# Interface edits in a three-helix minibinder against a Tylenchina PH domain-containing protein

## Target and starting design

The target was a PH domain-containing protein from Tylenchina, a group of nematodes; the sequence used may be one domain of it. Every structure and every outcome below was computed, and nothing was measured at the bench.

Target sequence: MLANAQSLVSLINDKSYDKTIAGKLYVLQDDRWKETYAVLKANLLFFFESESQLNVPIFLLIIEDCTIELSDDNETGKQFSFLIRFKTTKRIFQIAAENFESMGNWISYLTVCSIDYMSATKQMLQDEIKRDLTVTET

The binder was a 73-residue minibinder built mainly from three helices.

Starting design: PINTFQELSENPEAAAVFVRYFELRHRLQHDPSLSKLEWIEKFDESQEAREELVEKFGLDPDLLKGGGESLNQ

In the computed complex, the binder's helices lay against two helical stretches of the target, one near each end of its chain, and against neighboring strands. From helix 1, the binder's Phe5 and Leu8 met the target's first helix. Helix 2 supplied Phe18 and Phe22, which rested on hydrophobic target residues including Leu8 and Leu44, and Arg25, which formed a salt bridge with the target's Glu64. Helix 3 ran along the target's C-terminal helix: Trp39, Ile40 and Phe43 covered its surface, while Lys36 and Asp44 made salt bridges with residues of opposite charge. In the tail, Gly67 and Gly68 made backbone hydrogen bonds to the target's Thr89 and Arg91.

Each design below was compared with the working design, the best found up to that point. Its edits were carried forward only if it ranked higher.

## E23A

This design replaced Glu23, in helix 2, with alanine, and it ranked level with the working design. Glu23 had made a hydrogen bond to the target's Ser16, and its backbone had made another to Tyr17. Ala23 kept only a light touch on Tyr17. Both hydrogen bonds therefore seemed dispensable, perhaps because such polar contacts at an interface replace ones otherwise made to water.

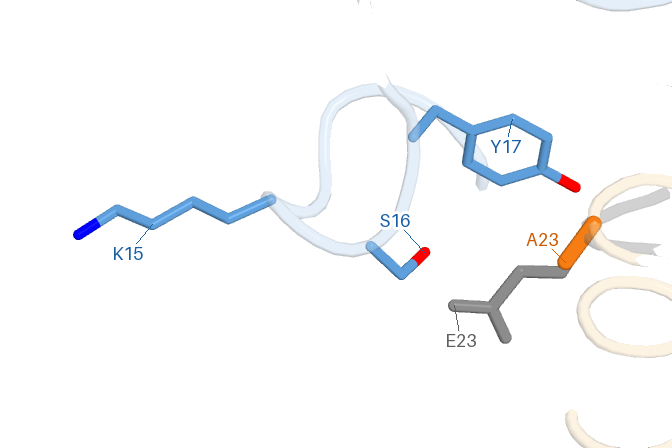
Close-up of E23A, with the old side chain in gray, the new one in orange and the target's Lys15, Ser16 and Tyr17 in blue. Here and below, any dashes link polar atoms that lie close in one sampled model; some don't hold up in repeat predictions, and the text doesn't count them.

## Q6N

Here Gln6, in helix 1, became asparagine. The predicted ranking did not move. Gln6 had only brushed the target's Ala3, Asn4 and Ser7, and the shorter Asn6 had no lasting contact with the target. Elsewhere, the binder's Phe43 reached Ile115 and its Leu71 reached Leu60. With so little contact at position 6 to begin with, a neutral result was unsurprising.

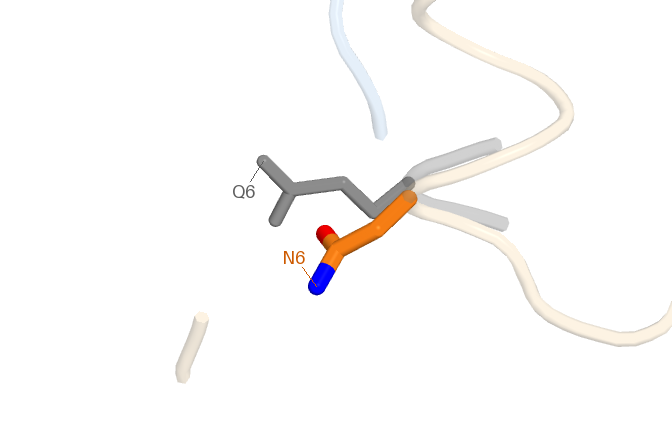
Close-up of Q6N, with the old binder laid onto the new pose; no target residue is close enough to be drawn.

## G67A

Gly67, in the C-terminal loop, was changed to alanine, and the design came out even with the working design. The glycine's backbone hydrogen bond to the target's Thr89 was lost, but the new methyl group rested against that same residue. Other contacts were exchanged: the binder's Phe22 gained Tyr17 and Lys41 and its Thr4 gained Asn4, while Arg25 lost Ile115 and Phe43 lost Ser119. The gains and losses may simply have offset each other.

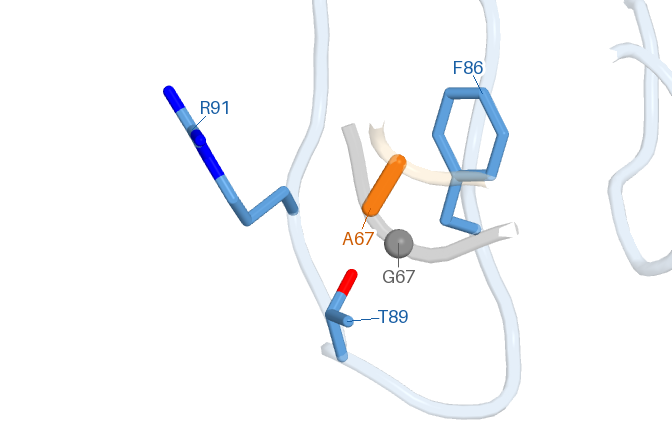
Close-up of G67A, with the target's Phe86, Thr89 and Arg91.

## S70Q

Ser70, near the end of the tail, became glutamine, with no meaningful change in rank. The serine had made only slight contact with the target's Ile58, Phe59 and Arg91, and the longer Gln70 settled on nothing. The binder's Val19 and Phe43 picked up Leu11 and Ile115, without visible benefit. Added length and polarity appeared to find no partner here.

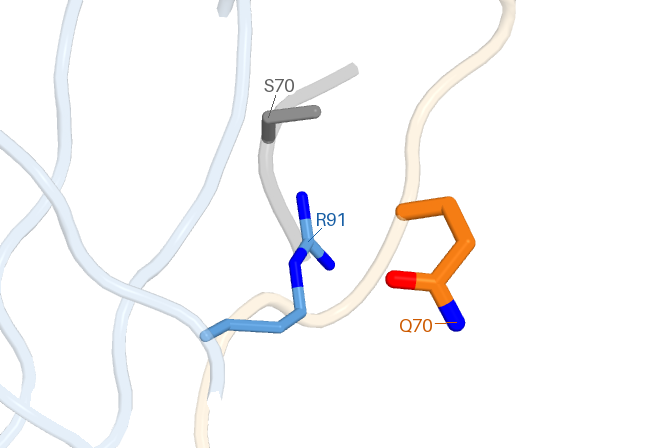
Close-up of S70Q, with the old binder laid onto the new pose and the target's Arg91 drawn.

## Q6H, S9F and R25K

This design combined two edits in helix 1, Q6H and S9F, with R25K in helix 2. It ranked lower than the working design. His6 made only a faint contact with the target's Asn4. Phe9 covered more of the target than Ser9 had, touching Ser7 and Leu8 as well as Leu11. Lys25 kept the salt bridge with Glu64 but lost the side chain's hydrogen bond to the backbone of Cys113 and its contacts with Asn43 and Ile115. Lysine has fewer hydrogen-bonding groups than arginine, which may have contributed, but the three edits cannot be separated.

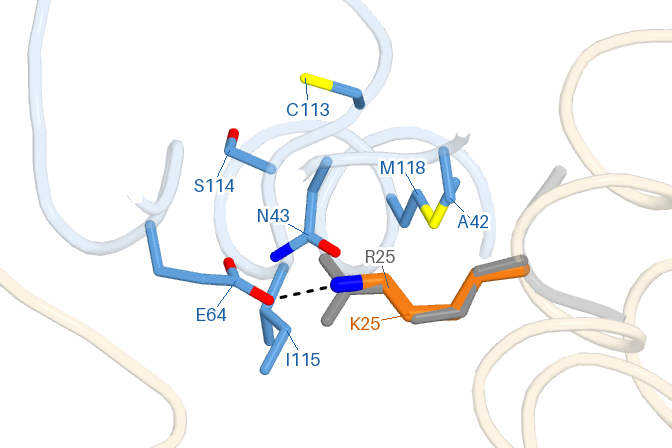
Close-up of R25K, with the target's Ala42, Asn43, Glu64, Cys113, Ser114, Ile115 and Met118.

## A15D, Q29S and H30W

Three helix 2 positions changed together: A15D, Q29S and H30W. The design ranked about the same as the working one. Asp15 traded a light touch on the target's Leu11 for one on Ser7. Ser29, shorter than glutamine, lost Ala42 and Cys113 and only grazed Met118. Trp30 left Tyr109 and lay against Lys19 instead. New contacts appeared elsewhere, among them a hydrogen bond from the side chain of the binder's His26 to the backbone of Ala42, while Phe5 lost Leu8. Opposing effects may have canceled, but the combination does not show which edit helped or hurt.

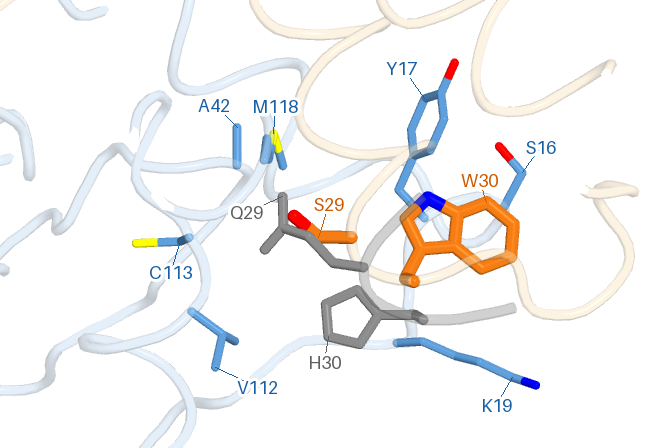
Close-up of Q29S and H30W, with the target's Ser16, Tyr17, Lys19, Ala42, Val112, Cys113 and Met118.

## L8I, K36A and L37Y

L8I in helix 1 was joined by K36A and L37Y in helix 3, and the result was a tie with the working design. Ile8 held the target's Leu11 more loosely than Leu8 had. Ala36 gave up the salt bridges with Glu128 and Asp132 but still lay against Leu125 and Ile129, and Tyr37 stayed on Ile129. The binder's Phe43 and Gln47 both gained Ile115. In this setting the loss of Lys36's charge was tolerated, possibly because salt bridges exposed to water often contribute little.

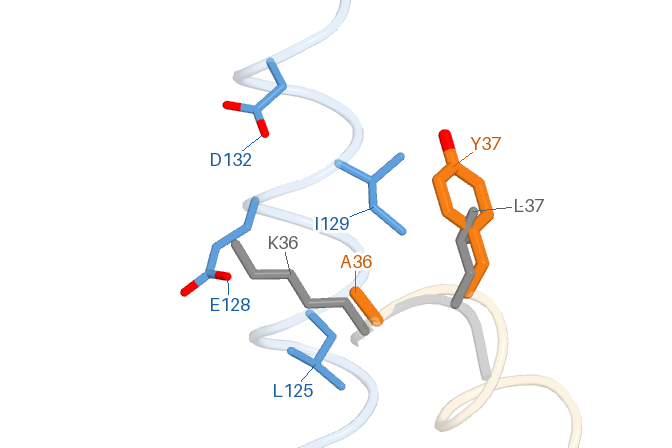
Close-up of K36A and L37Y, with the target's Leu125, Glu128, Ile129 and Asp132.

## I40Y

A single edit in the middle of helix 3 turned Ile40 into tyrosine. The design was predicted to weaken binding by a large margin. Ile40 had rested on the target's Lys122, Leu125 and Gln126. Tyr40 lost Leu125, yet it gained Ile129 and a hydrogen bond to Gln126, so a tally of contacts does not explain the drop. One possibility is that a bulkier, more polar side chain suits this part of the helix-to-helix contact poorly.

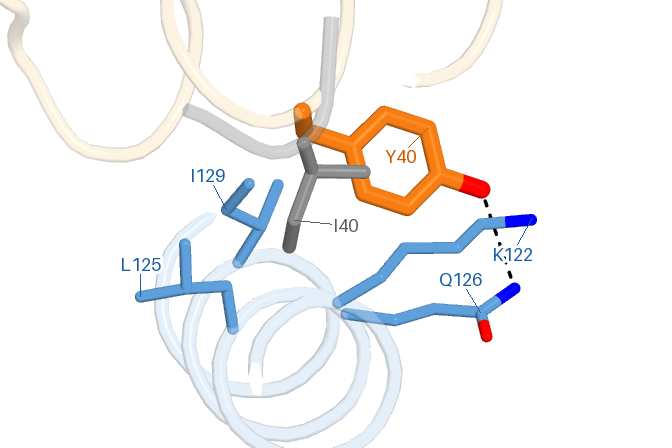
Close-up of I40Y, with the target's Lys122, Leu125, Gln126 and Ile129.

## S9G, E23P and K65R

This design carried S9G in helix 1, E23P in helix 2 and K65R in the short strand near the tail. It ranked below the working design, and the binder settled in a somewhat different position. Gly9 lost its hold on the target's Leu11, Pro23 lay against Tyr17 without either of Glu23's hydrogen bonds, and Arg65 made only light contacts, as Lys65 had. E23A had lost those same hydrogen bonds without penalty, so their absence is an unlikely cause. Proline is a poor fit within a helix and is one suspect, though the edits were not tested apart.

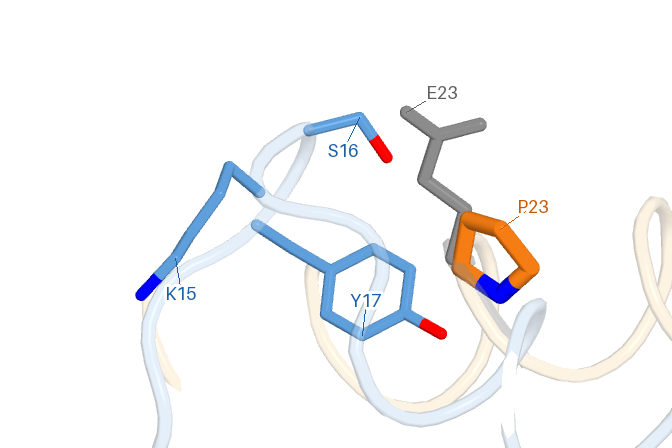
Close-up of E23P, with the target's Lys15, Ser16 and Tyr17.

## Q6N, K36Q and G66I

Q6N returned, now with K36Q in helix 3 and G66I in the tail loop, and the design ranked lower. Asn6 this time rested on the target's Asn4. Gln36 kept Leu125 and made a hydrogen bond to Glu128, but an uncharged side chain could not keep the salt bridges with Glu128 and Asp132. Ile66 lay against Thr89, where Gly66 had made only glancing contacts nearby. Q6N had been neutral alone, which points toward the other two edits or their combination without deciding between them.

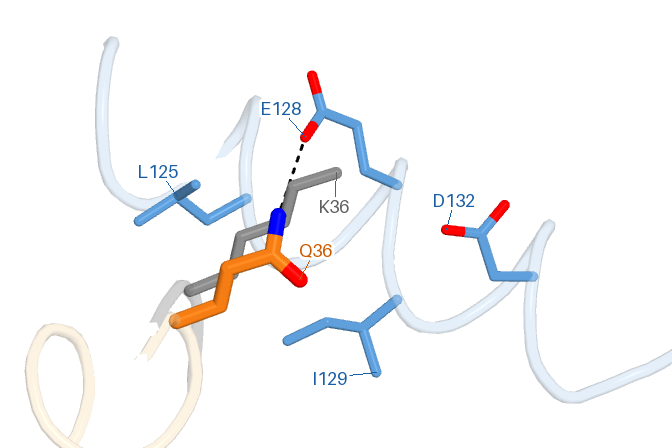
Close-up of K36Q, with the target's Leu125, Glu128, Ile129 and Asp132.

## Y21K, R25F and K36I

Y21K and R25F, both in helix 2, were combined with K36I in helix 3. This design ranked far lower than the working one, and the binder shifted on the target. Lys21 touched Asn43 and Ile115 only lightly. Phe25 covered Ala42, Asn43, Ile115 and Met118, but lost the salt bridge with Glu64 and the hydrogen bond to the backbone of Cys113. Ile36 kept Leu125 and Ile129 without the salt bridges to Glu128 and Asp132. Leaving several acidic target residues without their charged partners may have been costly, although no single edit can be blamed.

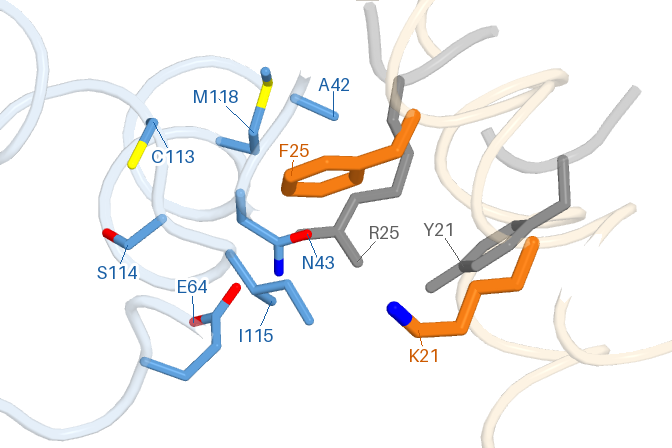
Close-up of R25F and Y21K, with the target's Ala42, Asn43, Glu64, Cys113, Ser114, Ile115 and Met118.

## W39E

Trp39, in helix 3, became glutamate, and the predicted loss of binding was large. The tryptophan had spread over the target's Met118, Thr121, Lys122 and Leu125, whereas Glu39 kept only Leu125. No salt bridge formed with Lys122 despite the opposite charges. The binder's Val19 and Phe43 gained contacts with Leu11 and Ile115, but these did not compensate. A small charged group is likely a poor substitute for a broad aromatic ring on this largely hydrophobic patch.

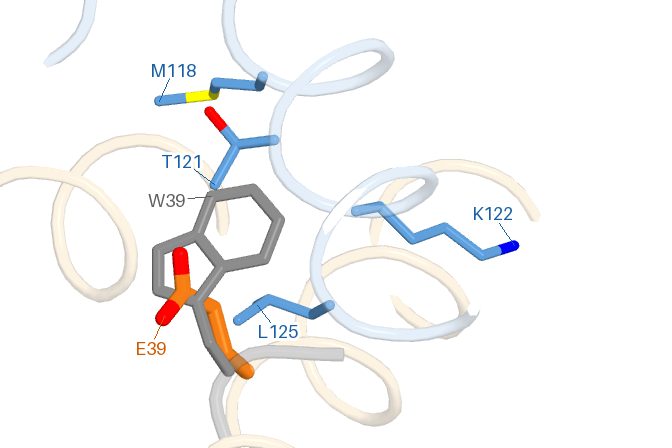
Close-up of W39E, with the target's Met118, Thr121, Lys122 and Leu125.

## S9A

Ser9, in helix 1, was replaced by alanine. The design ranked higher and became the new working design. Ala9 stayed against the target's Leu11, as Ser9 had. Three contacts appeared elsewhere: the binder's Val19 with Leu11, and its Phe43 and Gln47 with Ile115. Removing a hydroxyl group that faced a hydrophobic leucine plausibly helped.

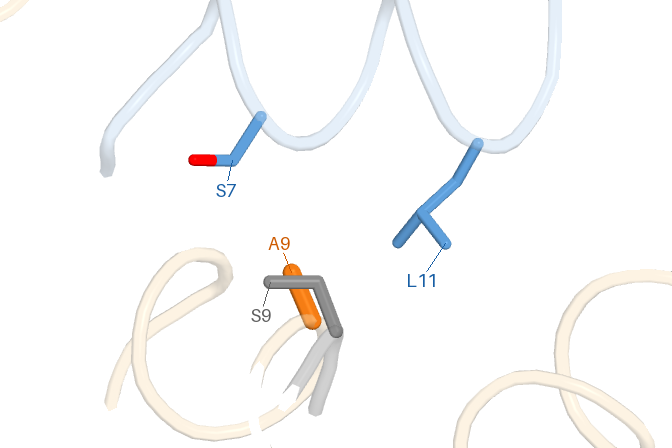
Close-up of S9A, with the target's Ser7 and Leu11.

## T4E, Q47N and S70A

On the S9A background, T4E near the N-terminus, Q47N in helix 3 and S70A in the tail were tried together, and the design ranked lower. Position 4 had no lasting contact with the target before or after. Asn47, one carbon shorter than glutamine, only skimmed Ile115, and Ala70 kept a faint touch on Phe59. The binder's Leu8 also lost Leu11, and its Phe18 lost Ile12. The shorter reach at position 47 may have mattered, but the combination leaves this open.

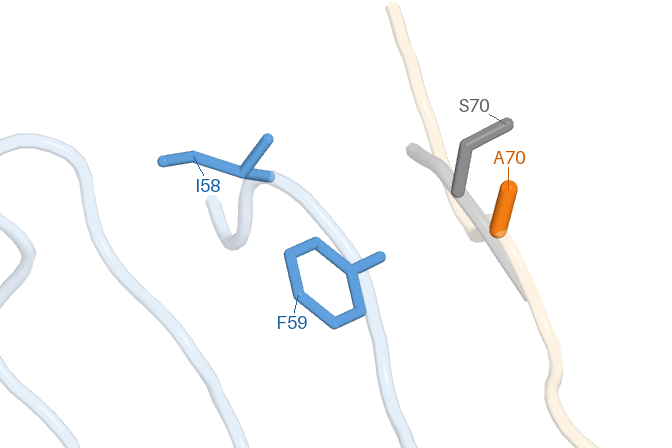
Close-up of S70A, with the target's Ile58 and Phe59.

## Q29H, L63T and G66A

This design joined Q29H in helix 2 with L63T and G66A near the tail. It was predicted to strengthen binding by a large margin, and all three edits entered the working design. Gln29 had lain against the target's Tyr109 and Cys113, with a side-chain hydrogen bond to the backbone of Tyr109; His29 moved to Ala42, Cys113 and Met118. Leu63 had made little contact, whereas the side chain of Thr63, which can hydrogen-bond as leucine's cannot, bonded to the backbone of Leu60. Ala66 rested on Ile58 and paired with it backbone to backbone.

The binder also shifted. Its Phe5 gained the target's Ala5, Val9 and Pro57, while contacts of Leu8, Phe18 and Arg25 with Leu11, Leu8 and Ile115, respectively, were lost. The gain belongs to the set of three, since none was tested alone.

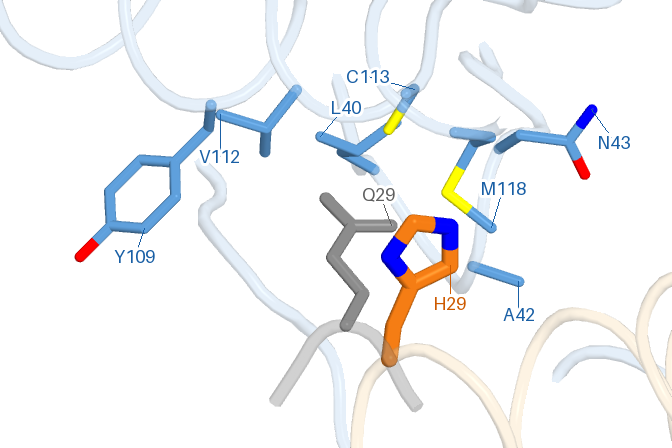
Close-up of Q29H, with the target's Leu40, Ala42, Asn43, Tyr109, Val112, Cys113 and Met118.

## K65I

Lys65, in the short strand, became isoleucine, and the rank held steady. Both side chains made only slight contact with the target's Ile58 and Phe59. A greasier residue beside hydrophobic neighbors might have been expected to help, but it came no closer to them.

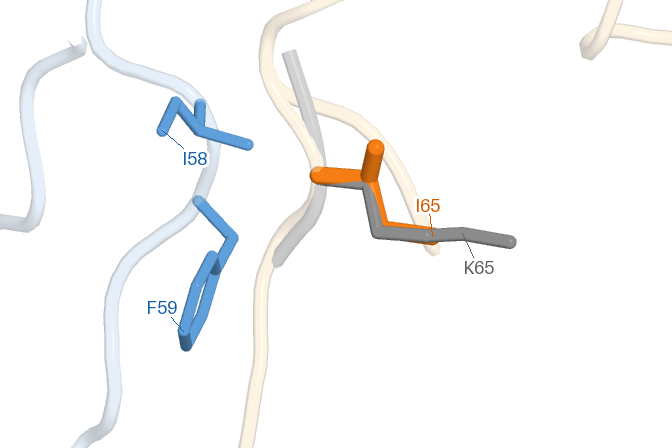
Close-up of K65I, with the target's Ile58 and Phe59.

## Q6F, V19Y and R25K

Q6F in helix 1 was tested with V19Y and R25K in helix 2, and the design finished level with the working design. Phe6 lost the side-chain hydrogen bond that Gln6 now made to the backbone of the target's Ala5, and it found no lasting contact in return. Tyr19 stayed on Leu11. Lys25 kept Asn43 and the salt bridge with Glu64, but lost Met118 and the hydrogen bond to the backbone of Cys113. The positive charge kept at position 25 may have limited the damage.

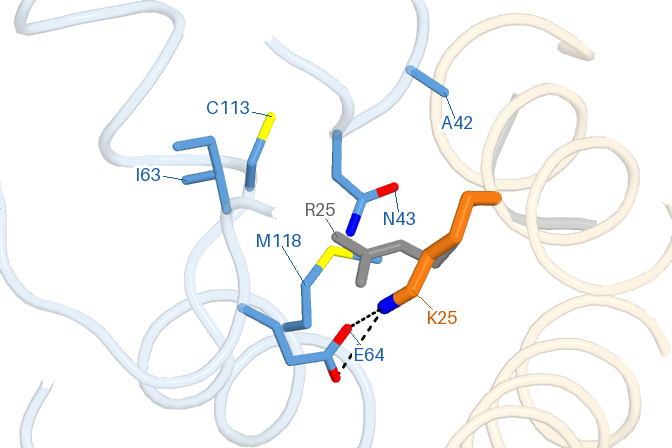
Close-up of R25K, with the target's Ala42, Asn43, Ile63, Glu64, Cys113 and Met118.

## S70V

Ser70 was changed to valine, again without a clear effect on rank. Neither side chain held any lasting contact with the target. The only notable difference lay elsewhere, where the binder's His26 lost Asp18. A hydrophobic side chain has little to offer where it meets no surface.

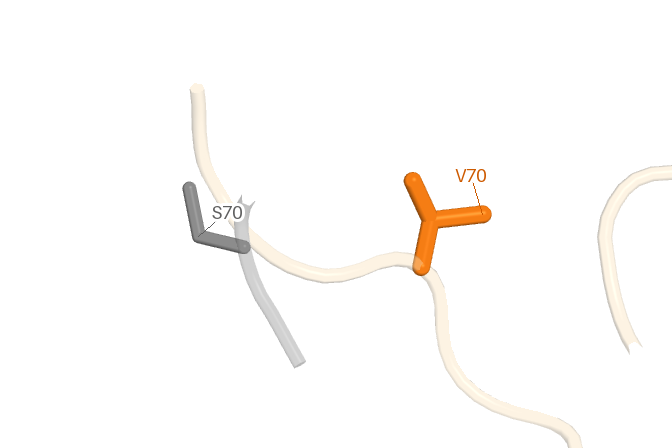
Close-up of S70V, with the old binder laid onto the new pose; no target residue is close enough to be drawn.

## The final design

The best design overall was the working design carrying S9A, Q29H, L63T and G66A. It ranked far higher than the starting design, and its interface was predicted with confidence.

Final design: PINTFQELAENPEAAAVFVRYFELRHRLHHDPSLSKLEWIEKFDESQEAREELVEKFGLDPDTLKAGGESLNQ

Its Phe5 sat among the target's Ala5, Val9, Phe46, Pro57 and Leu60, and its Phe22 among Ile12, Tyr17, Lys41, Ala42 and Leu44. Helix 3 kept Trp39, Ile40 and Phe43 on the C-terminal helix, flanked by the salt bridges of Lys36 and Asp44. Near the tail, Asp62 contacted Thr89 and formed a salt bridge with Arg91, while backbone pairing linked the binder's Asp62, Leu64 and Ala66 to the target's Ile62, Leu60 and Ile58.

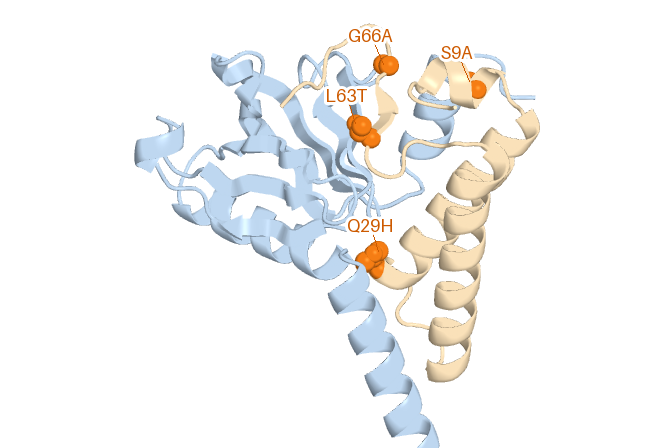
The whole final complex, with the target in pale blue, the binder in pale orange and the side chains that differ from the start as orange spheres.

## What this target wants from a binder

The predictions favored a hydrophobic helix 3 against the target's C-terminal helix. Position 39 called for a broad aromatic side chain, and position 40 for a compact aliphatic one: glutamate at the first and tyrosine at the second each brought a large predicted loss on its own. Phe5, Phe18, Phe22 and Phe43 also carried much of the contact, but they were never varied, so their importance is inferred from the modelled interface alone.

Position 9 favored alanine, small and nonpolar. Phenylalanine and glycine there appeared only in lower-ranked combinations, which is weaker evidence against them.

Around the target's acidic residues, positive charge looked useful but not uniformly essential. At position 25, arginine or lysine could pair with Glu64; lysine appeared in one design that tied and one that ranked lower, and phenylalanine in one that fell far. At position 36, alanine was tolerated in one combination, while glutamine and isoleucine appeared in combinations that ranked lower. Losing the charge at both positions at once is best avoided, though that design also changed Tyr21.

Histidine at 29, threonine at 63 and alanine at 66 are best kept as a set, since their large predicted benefit was never divided among them. Positions 6, 65, 67 and 70 tolerated the single edits tried there, and so offer little leverage for strengthening predicted binding. Position 23 accepted alanine, but proline within that helix is a risk worth avoiding, even though its effect was not isolated.